A binder for this site on a Myb-like domain-containing protein from Alphaproteobacteria has to satisfy mixed chemistry. Nonpolar helical side chains and a glycine-containing loop lie among lysines and glutamates, whose charged ends are costly to bury without a partner.

Target sequence: MRSRYGKWSEEELKQLAAIVAAGYTPFRAAAKFKRSIESCRSQARKMGVPFENLQTKRRNILAKCAAAEKALAR

Starting antibody Fv: VH: QVQLKQSGPGLVQPGGSLSITCTVSGFYLFVVNIHWVRQSPGKGLEWLGVIKYDGNSAYNTPFTSRLSINKDNSKSQVFFKMNSLQSNDTAIYYCARLGHGPYKAFQYWGQGTLVTVSA VL: DIQMTQSPVILSVSPGERVSFSCRASQSVSDKLHWYQQRTNGSPRLLIKYASILESGIPSRFSGSGSGTDFTLSINSVESEDIADYYCQQTYSSPWTFGAGTKLELK

Co-folded model of the target and the binder:
């Protein structure tokens, strides 16, 4: 409801990039900036630091679980 | 669409200086870090330093006295300068960027700049 | 500085064979270990990040495993385009360091 539609300030852009680099979700960014989830995703994509999508994140988690299982199979 | 394009190769006299420009596109330079890595016959791949999104630089210890990394965010350019080159500084020099998200792995590389130090 | 030791220096295999590359760190790097491919005259190409995560666009015949000090890159069926040098890299501790590489040849 309290979404902001205006220009992103330079400080907001740096903070958004830091949130992405830390591996947080677009939900956390939306809450912090009082903007829609899609506004945060779109802005991160425009800056060239897109959020990792959920399917890719799940695939990466599964790959790490499979690697750990192989390491333990001895 | 992320691209890192490096400026021209160098032939440098011993004791001379090296300057390389890395021009970036597909992202905003003021929100990411740009790293420099070289590849030489003697030491292989070697991390040299980084210019951070905020403009601060950090250098690998052996290079602190002769390496300077700067940038111009508005021109999307990173400037690598190294002084007092000797023959063992002959290498291919790369600018590189981490992939998106939390992973600290170099997904994006420049094409490399061959630098030869000879008399 | 954390030393990364790769073995062997050269791997010679026939097309279609499985091959494994070894990388050992002088102290634990947790899972902060990455693998790169470099073809002749090319820049390094990221294959595996964080020990086991396949980078987007990399063929599924590549896989990675390990944690701590011992890491392995595998190609389950080698193809001619896989002729290259392979490097591991840690990003656990500054300065970030690379192994000396393993050359893959086909025979």
């Amino acid at each position: 409801m309290r979404s902001r539609y205006g220009k992103w300030s330079e400080e907001e852009l740096k903070q958004l990039a830091a949130i992405v680099a830390a591996g947080y979700t677009p939900f956390r960014a939306a809450a912090k900036f009082k903007r829609s989830i899609e506004s945060c995703r779109s802005q991160a994509r425009k800056m060239g630091v897109p959020f990792e999508n959920l399917q890719t994140k799940r695939r990466n988690i599964l790959a790490k679980c499979a690697a750990a299982e192989k390491a333990l199979a001895r | 669409q992320v691209q890192l394009k490096q400026s021209g190769p160098g032939l440098v006299q011993p004791g001379g200086s090296l300057s390389i420009t890395c021009t970036v596109s597909g992202f905003y330079l003021f929100v990411v870090n740009i790293h420099w890595v070289r590849q030489s016959p003697g030491k292989g791949l070697e991390w040299l330093g980084v210019i951070k999104y905020d403009g601060n630089s950090a250098y690998n210890t052996p290079f602190t006295s002769r390496l300077s990394i700067n940038k111009d965010n508005s021109k999307s350019q990173v400037f690598f300068k190294m002084n007092s080159l000797q023959s063992n500084d002959t290498a291919i020099y790369y600018c590189a960027r981490l992939g998106h998200g939390p992973y600290k792995a170099f997904q994006y590389w420049g094409q490399g700049t061959l630098v030869t130090v000879s008399a | 500085d954390i030393q990364m030791t790769q073995s062997p220096v050269i791997l010679s295999v026939s097309p279609g064979e499985r091959v494994s590359f070894s990388c050992r760190a002088s102290q634990s790097v947790s899972d902060k270990l990455h693998w790169y491919q470099q073809r002749t005259n090319g820049s390094p190409r990221l294959l595996i990040k964080y020990a086991s995560i396949l980078e987007s666009g990399i063929p599924s015949r590549f896989s990675g495993s390990g944690s701590g000090t011992d890491f392995t890159l595998s190609i389950n069926s080698v193809e001619s385009e896989d002729i290259a040098d392979y490097y591991c890299q840690q990003t656990y501790s500054s300065p970030w360091t690379f192994g000396a590489g393993t050359k893959l040849e086909l025979k």

Numbering runs sequentially along each chain and follows no antibody scheme. All structures and changes in binding are computed from modelled interfaces, not measured.

Initially, VH F27, Y28, F30 and V31 cover target E10, L13, K14, A17, M47 and G48, with a main-chain hydrogen bond joining VH Y28 to target M47. VH R97 hydrogen-bonds to the target G48 backbone, and VH Y103 to target E52 and N60. VL D31 and I53 meet target K64.

Round 1 makes four VH mutations: F to L at position 30, S to T at 57, H to Y at 100 and P to I at 102. The variant ranks lower than the parent sequence. VH F30, H100 and P102 originally touch target L13, P50 and G23, respectively, but the new complex cannot be placed reliably, leaving the cause open.

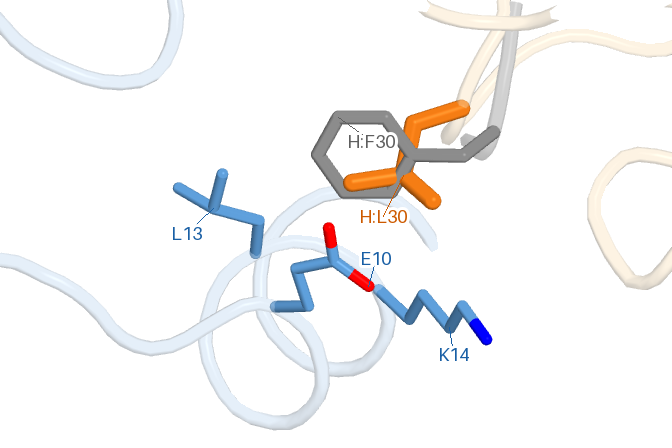
VH F to L at position 30 beside target E10, L13 and K14, with the old side chain gray, the new one orange and target residues blue. Dashes in these pictures mark polar contacts in a single prediction; some don't hold up in repeat predictions, and the text doesn't count them.

Round 2 pairs F to L at VH position 30 with S to T at VL position 52, and underperforms in silico. The aromatic ring lay against target E10, L13 and K14, while the serine grazed target A63, K64 and A67. An uncertain pose hides what their replacements do.

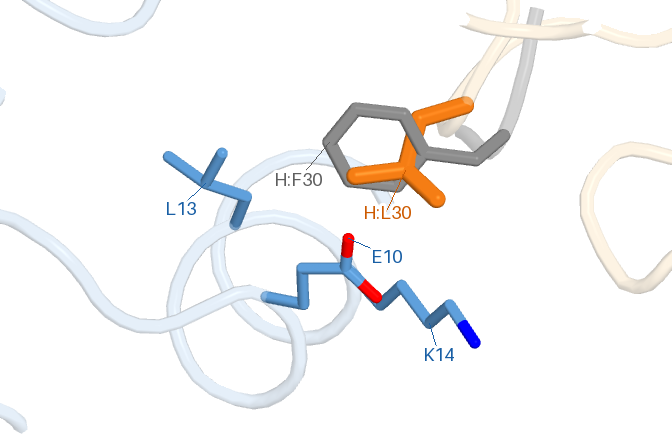
VH F to L at position 30, with target E10, L13 and K14.

In round 3, VH receives F to E at position 27, Y to S at 28 and P to N at 102, and VL receives Y to N at 50. This ranks far lower. No dependable pose emerges, but trading rings for polar groups plausibly removes nonpolar cover from target M47 and G48.

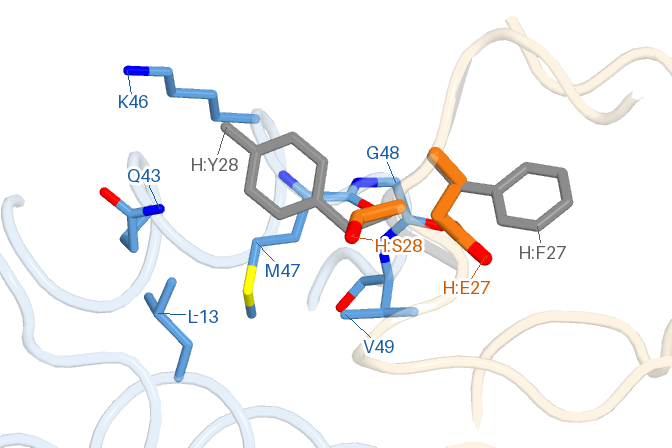
VH F to E at 27 and Y to S at 28, laid onto the earlier pose near target K46, M47 and G48.

Round 4, P to I at VH position 102 with S to T at VL position 52, ranks lower. The isoleucine rests on target A22, whereas proline met G23. The threonine touches target A67 and hydrogen-bonds to K64, which also gains a backbone hydrogen bond with VL Y50. These added contacts do not explain the decline.

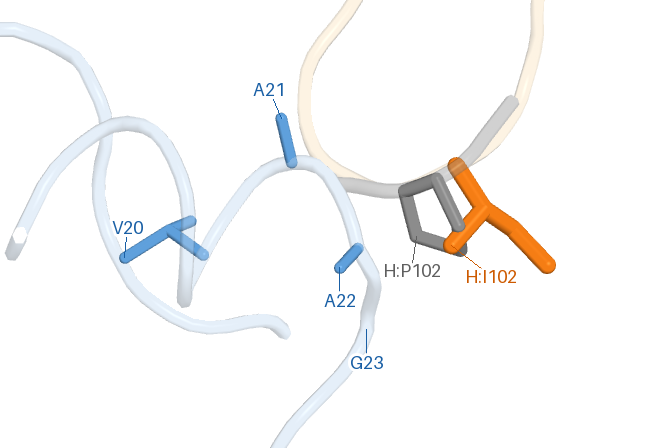
VH P to I at position 102, with target A21, A22 and G23.

Round 5 changes VH F to L at position 30, H to V at 100, P to I at 102 and F to L at 106. It outperforms the parent sequence in silico and replaces it. VH L30 retains the ring's partners, V100 and I102 only brush the target, and position 106 still makes no persistent contact. VH Y28, V31 and Y103 gain packing against target K46, V49 and N60, respectively. The loops may settle better together, although no single mutation can be credited.

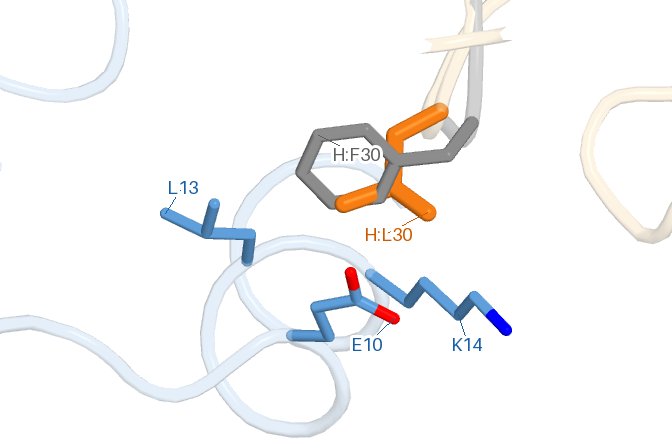
VH F to L at position 30, facing target E10, L13 and K14.

Round 6 introduces Y to I at VH position 103 and I to L at VL position 53, and ranks lower. Both original residues lie against target N60 and K64. The VL leucine keeps both partners, but the VH isoleucine loses the lysine, suggesting that tyrosine's reach is useful.

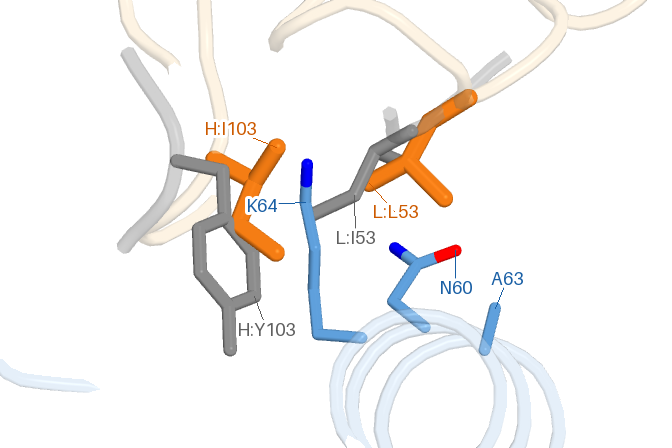
VH Y to I at 103 and VL I to L at 53, with target N60 and K64.

Round 7 alters VH Y to W at position 28, V to T at 31, R to Q at 97 and Y to L at 103. It underperforms severely in silico, and its pose is unresolved. Threonine brings a hydroxyl to where valine met target L13, A17 and M47, and the shorter glutamine may not reach the target G48 backbone.

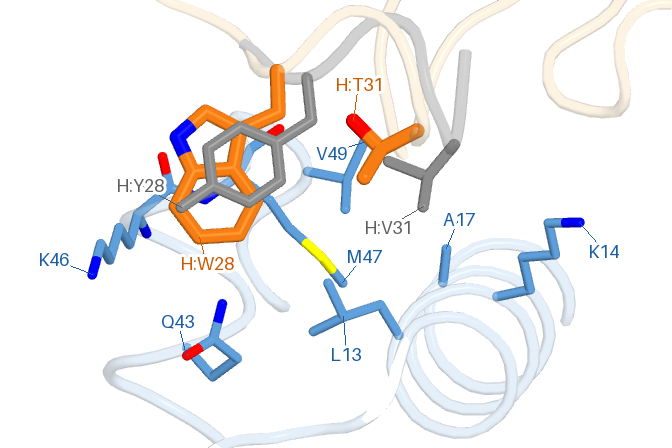
VH Y to W at 28 and V to T at 31, laid onto the earlier pose near target L13, A17 and M47.

With Y to I at position 28 and V to G at 100, both in VH, round 8 ranks far lower. The tyrosine spanned target L13, K46 and M47, while the valine skimmed target G48 to P50. Lost ring packing or a more flexible loop could be responsible, but there is no trustworthy pose to check.

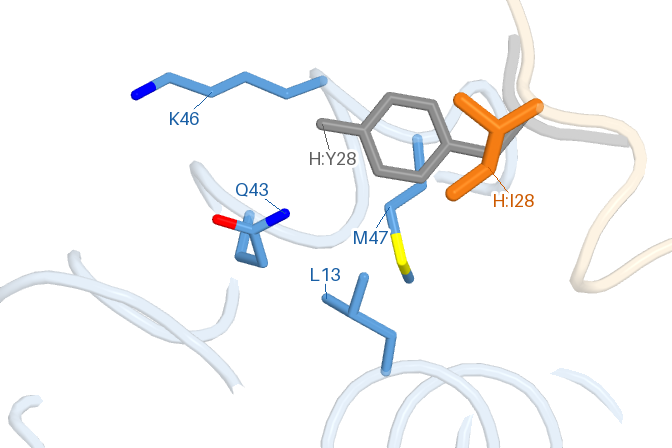
VH Y to I at position 28, with target L13, K46 and M47.

Round 9 combines I to V at VH position 102 with D to M at VL position 31, and ranks much lower. Valine keeps the light contact with target A21 to G23, but uncharged methionine gives up the salt bridge to target K64. VL Y50 and I53 also lose that lysine, and VH V31 loses target K14. The carboxylate may hold target K64 in place for its other partners.

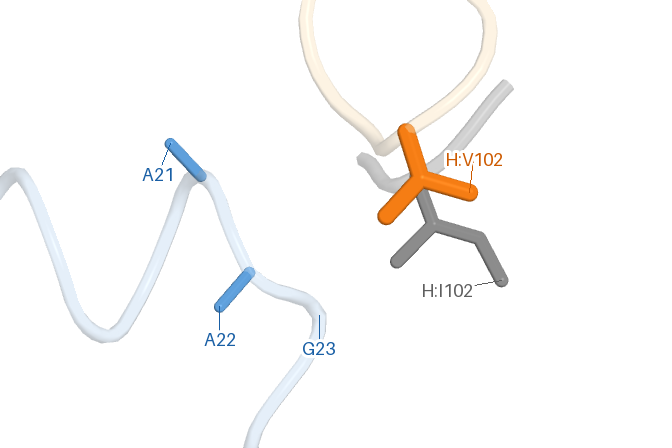
VH I to V at position 102, with target A21, A22 and G23.

Round 10 mutates VH L to I at position 30, Y to F at 53 and R to S at 97, plus VL D to L at 31. The combination underperforms by a wide margin in silico. Its geometry is uncertain. The first two positions bordered target K14, and the others lose the groups that bonded to target G48 and K64, a likely cost.

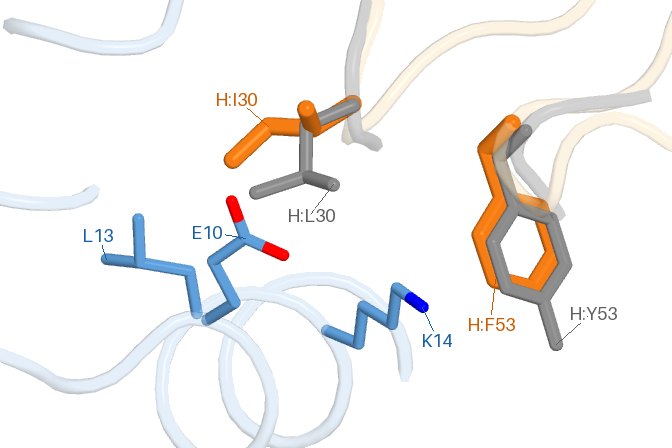
VH L to I at 30 and Y to F at 53, laid onto the earlier pose near target E10, L13 and K14.

In round 11, G to L at VH position 26 and I to V at VL position 53 rank far lower. No reliable complex is obtained. Leucine might crowd the glycine's approach to target M47 and G48, while valine offers less surface to target N60 and K64.

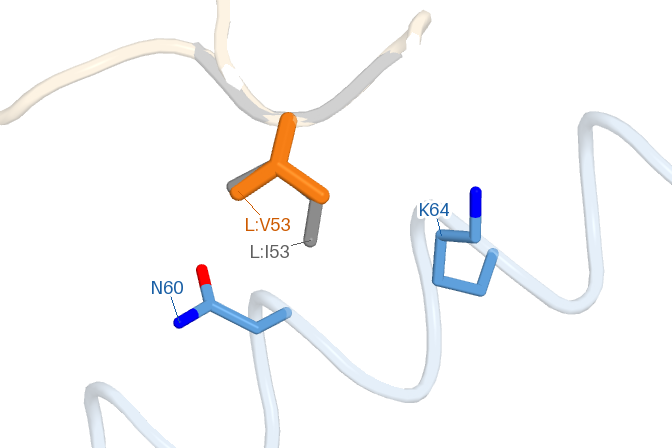
VL I to V at position 53, laid onto the earlier pose beside target N60 and K64.

Round 12 makes S to T at position 57 and V to Y at 100 in VH, and underperforms in silico. Position 57 stays out of regular contact. Tyrosine presses against target V49 and P50, which valine only grazed, so fuller contact here does not ensure better predicted binding.

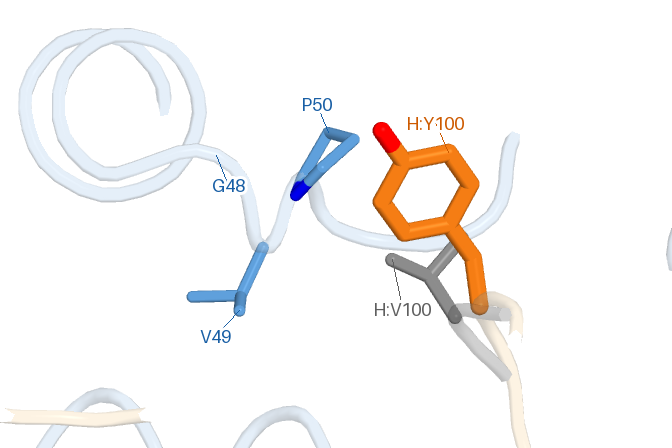
VH V to Y at position 100, with target G48, V49 and P50.

Round 13, Y to N at VH position 53 with S to T at VL position 52, ranks higher and becomes the parent sequence. VH positions 53 and 31 both release target K14, while threonine's extra methyl group may account for firmer packing against target A67. Since this threonine also appears in rounds 2 and 4, any benefit seems to depend on context.

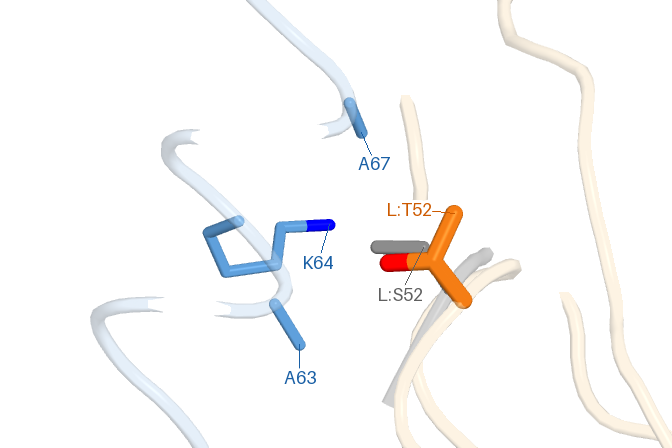
VL S to T at position 52, with target A63, K64 and A67.

Round 14 changes VH L to R at position 30 and V to F at 31, and ranks lower. Arginine forms a salt bridge with target E10 but abandons L13 and K14. Phenylalanine picks those up, while VH Y28 loses target L13. An exposed ion pair may be poor compensation for the disturbed packing.

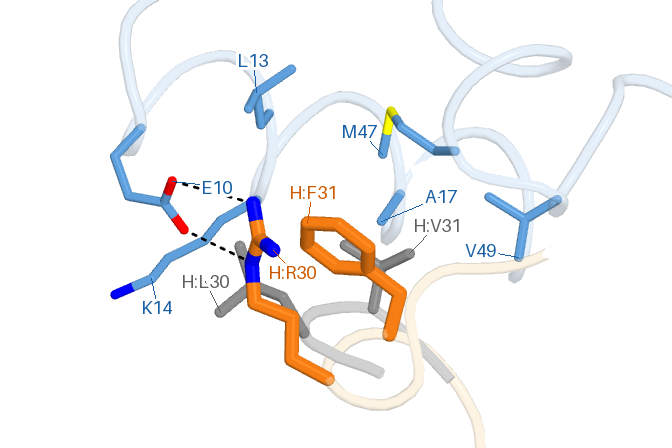
VH L to R at 30 and V to F at 31, with target E10, L13, K14 and M47.

Round 15 brings G to V at VH position 101 and T to R at VL position 52. It underperforms heavily in silico. Valine now sits against target A21 and V49, and arginine leaves target A67 to hover near K64, a like charge. The pose shifts, separating VH F27, L30 and Y103 from target G48, L13 and N60, respectively. Added bulk may be displacing the Fv.

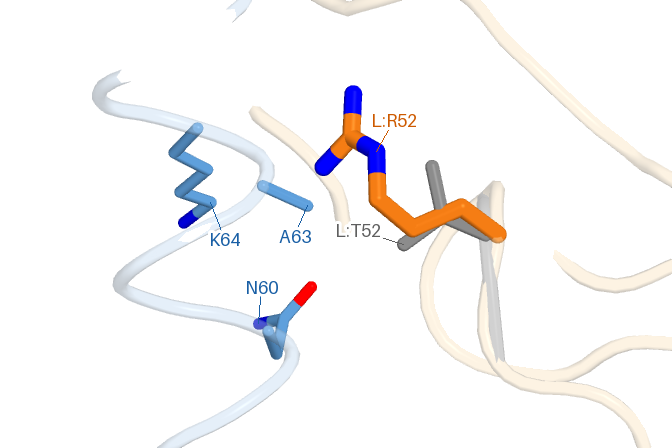
VL T to R at position 52 near target N60, A63 and K64, with the old binder laid onto the new pose.

Round 16, Y to R at position 50 and I to V at 53 in VL, ranks far lower. Position 50 loses its backbone hydrogen bond with target K64, and valine retains only target N60. VH Y103 loses the lysine too, and VH L30 leaves target L13. Charge repulsion and reduced packing could both contribute.

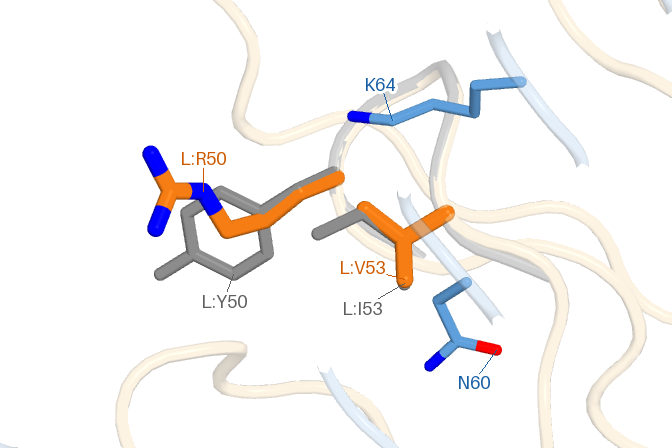
VL Y to R at 50 and I to V at 53 near target N60 and K64, with the old binder laid onto the new pose.

Round 17 pairs I to V at VH position 34 with T to D at VL position 91. It outperforms the parent sequence in silico and is retained. Neither position consistently touches the target before or after, and VH K104 loses a hydrogen bond to the target A21 backbone. The contacts leave this gain unexplained.

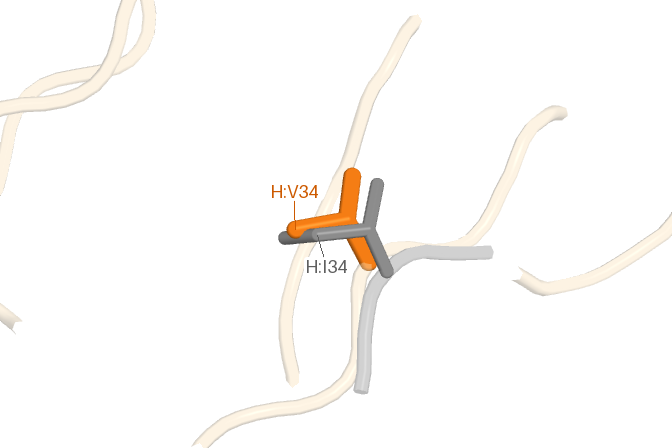
VH I to V at position 34, with no target residue close enough to be drawn.

The best design carries the mutations of rounds 5, 13 and 17. It ranks far higher than the start, and its interface is predicted with confidence.

Final Fv: VH: QVQLKQSGPGLVQPGGSLSITCTVSGFYLLVVNVHWVRQSPGKGLEWLGVIKNDGNSAYNTPFTSRLSINKDNSKSQVFFKMNSLQSNDTAIYYCARLGVGIYKALQYWGQGTLVTVSA VL: DIQMTQSPVILSVSPGERVSFSCRASQSVSDKLHWYQQRTNGSPRLLIKYATILESGIPSRFSGSGSGTDFTLSINSVESEDIADYYCQQDYSSPWTFGAGTKLELK

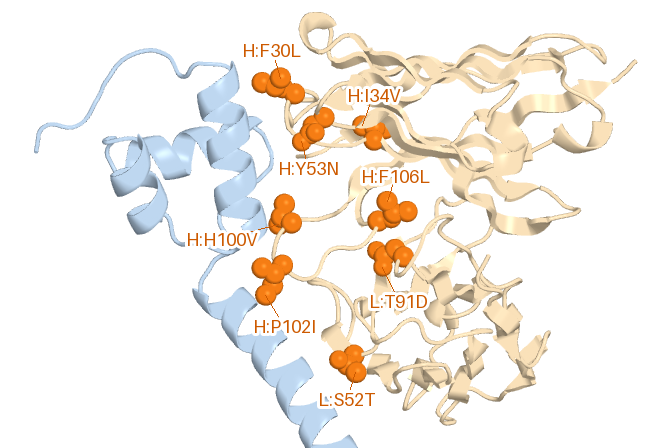
The final complex, with the target pale blue, the binder pale orange and side chains that differ from the start shown as orange spheres.

Because mutations are always combined, preferences at individual positions remain inferences. Over target L13, A17, M47 and G48, the predictions favor aromatic VH F27 and Y28 beside aliphatic VH L30 and V31, with VH R97 bonding to the G48 backbone. Around target K64, they favor an acidic VL D31, supported by VL Y50, VL I53 and VH Y103. Modest side chains appear sufficient at VH 100 against target P50 and at VL 52 against target A67.

The predictions disfavor replacing VH Y28 or R97, neutralizing VL D31, shortening VL I53, adding arginine near target K64 and enlarging VH G26 or G101. Preserving both patches appears to matter more than adding contacts.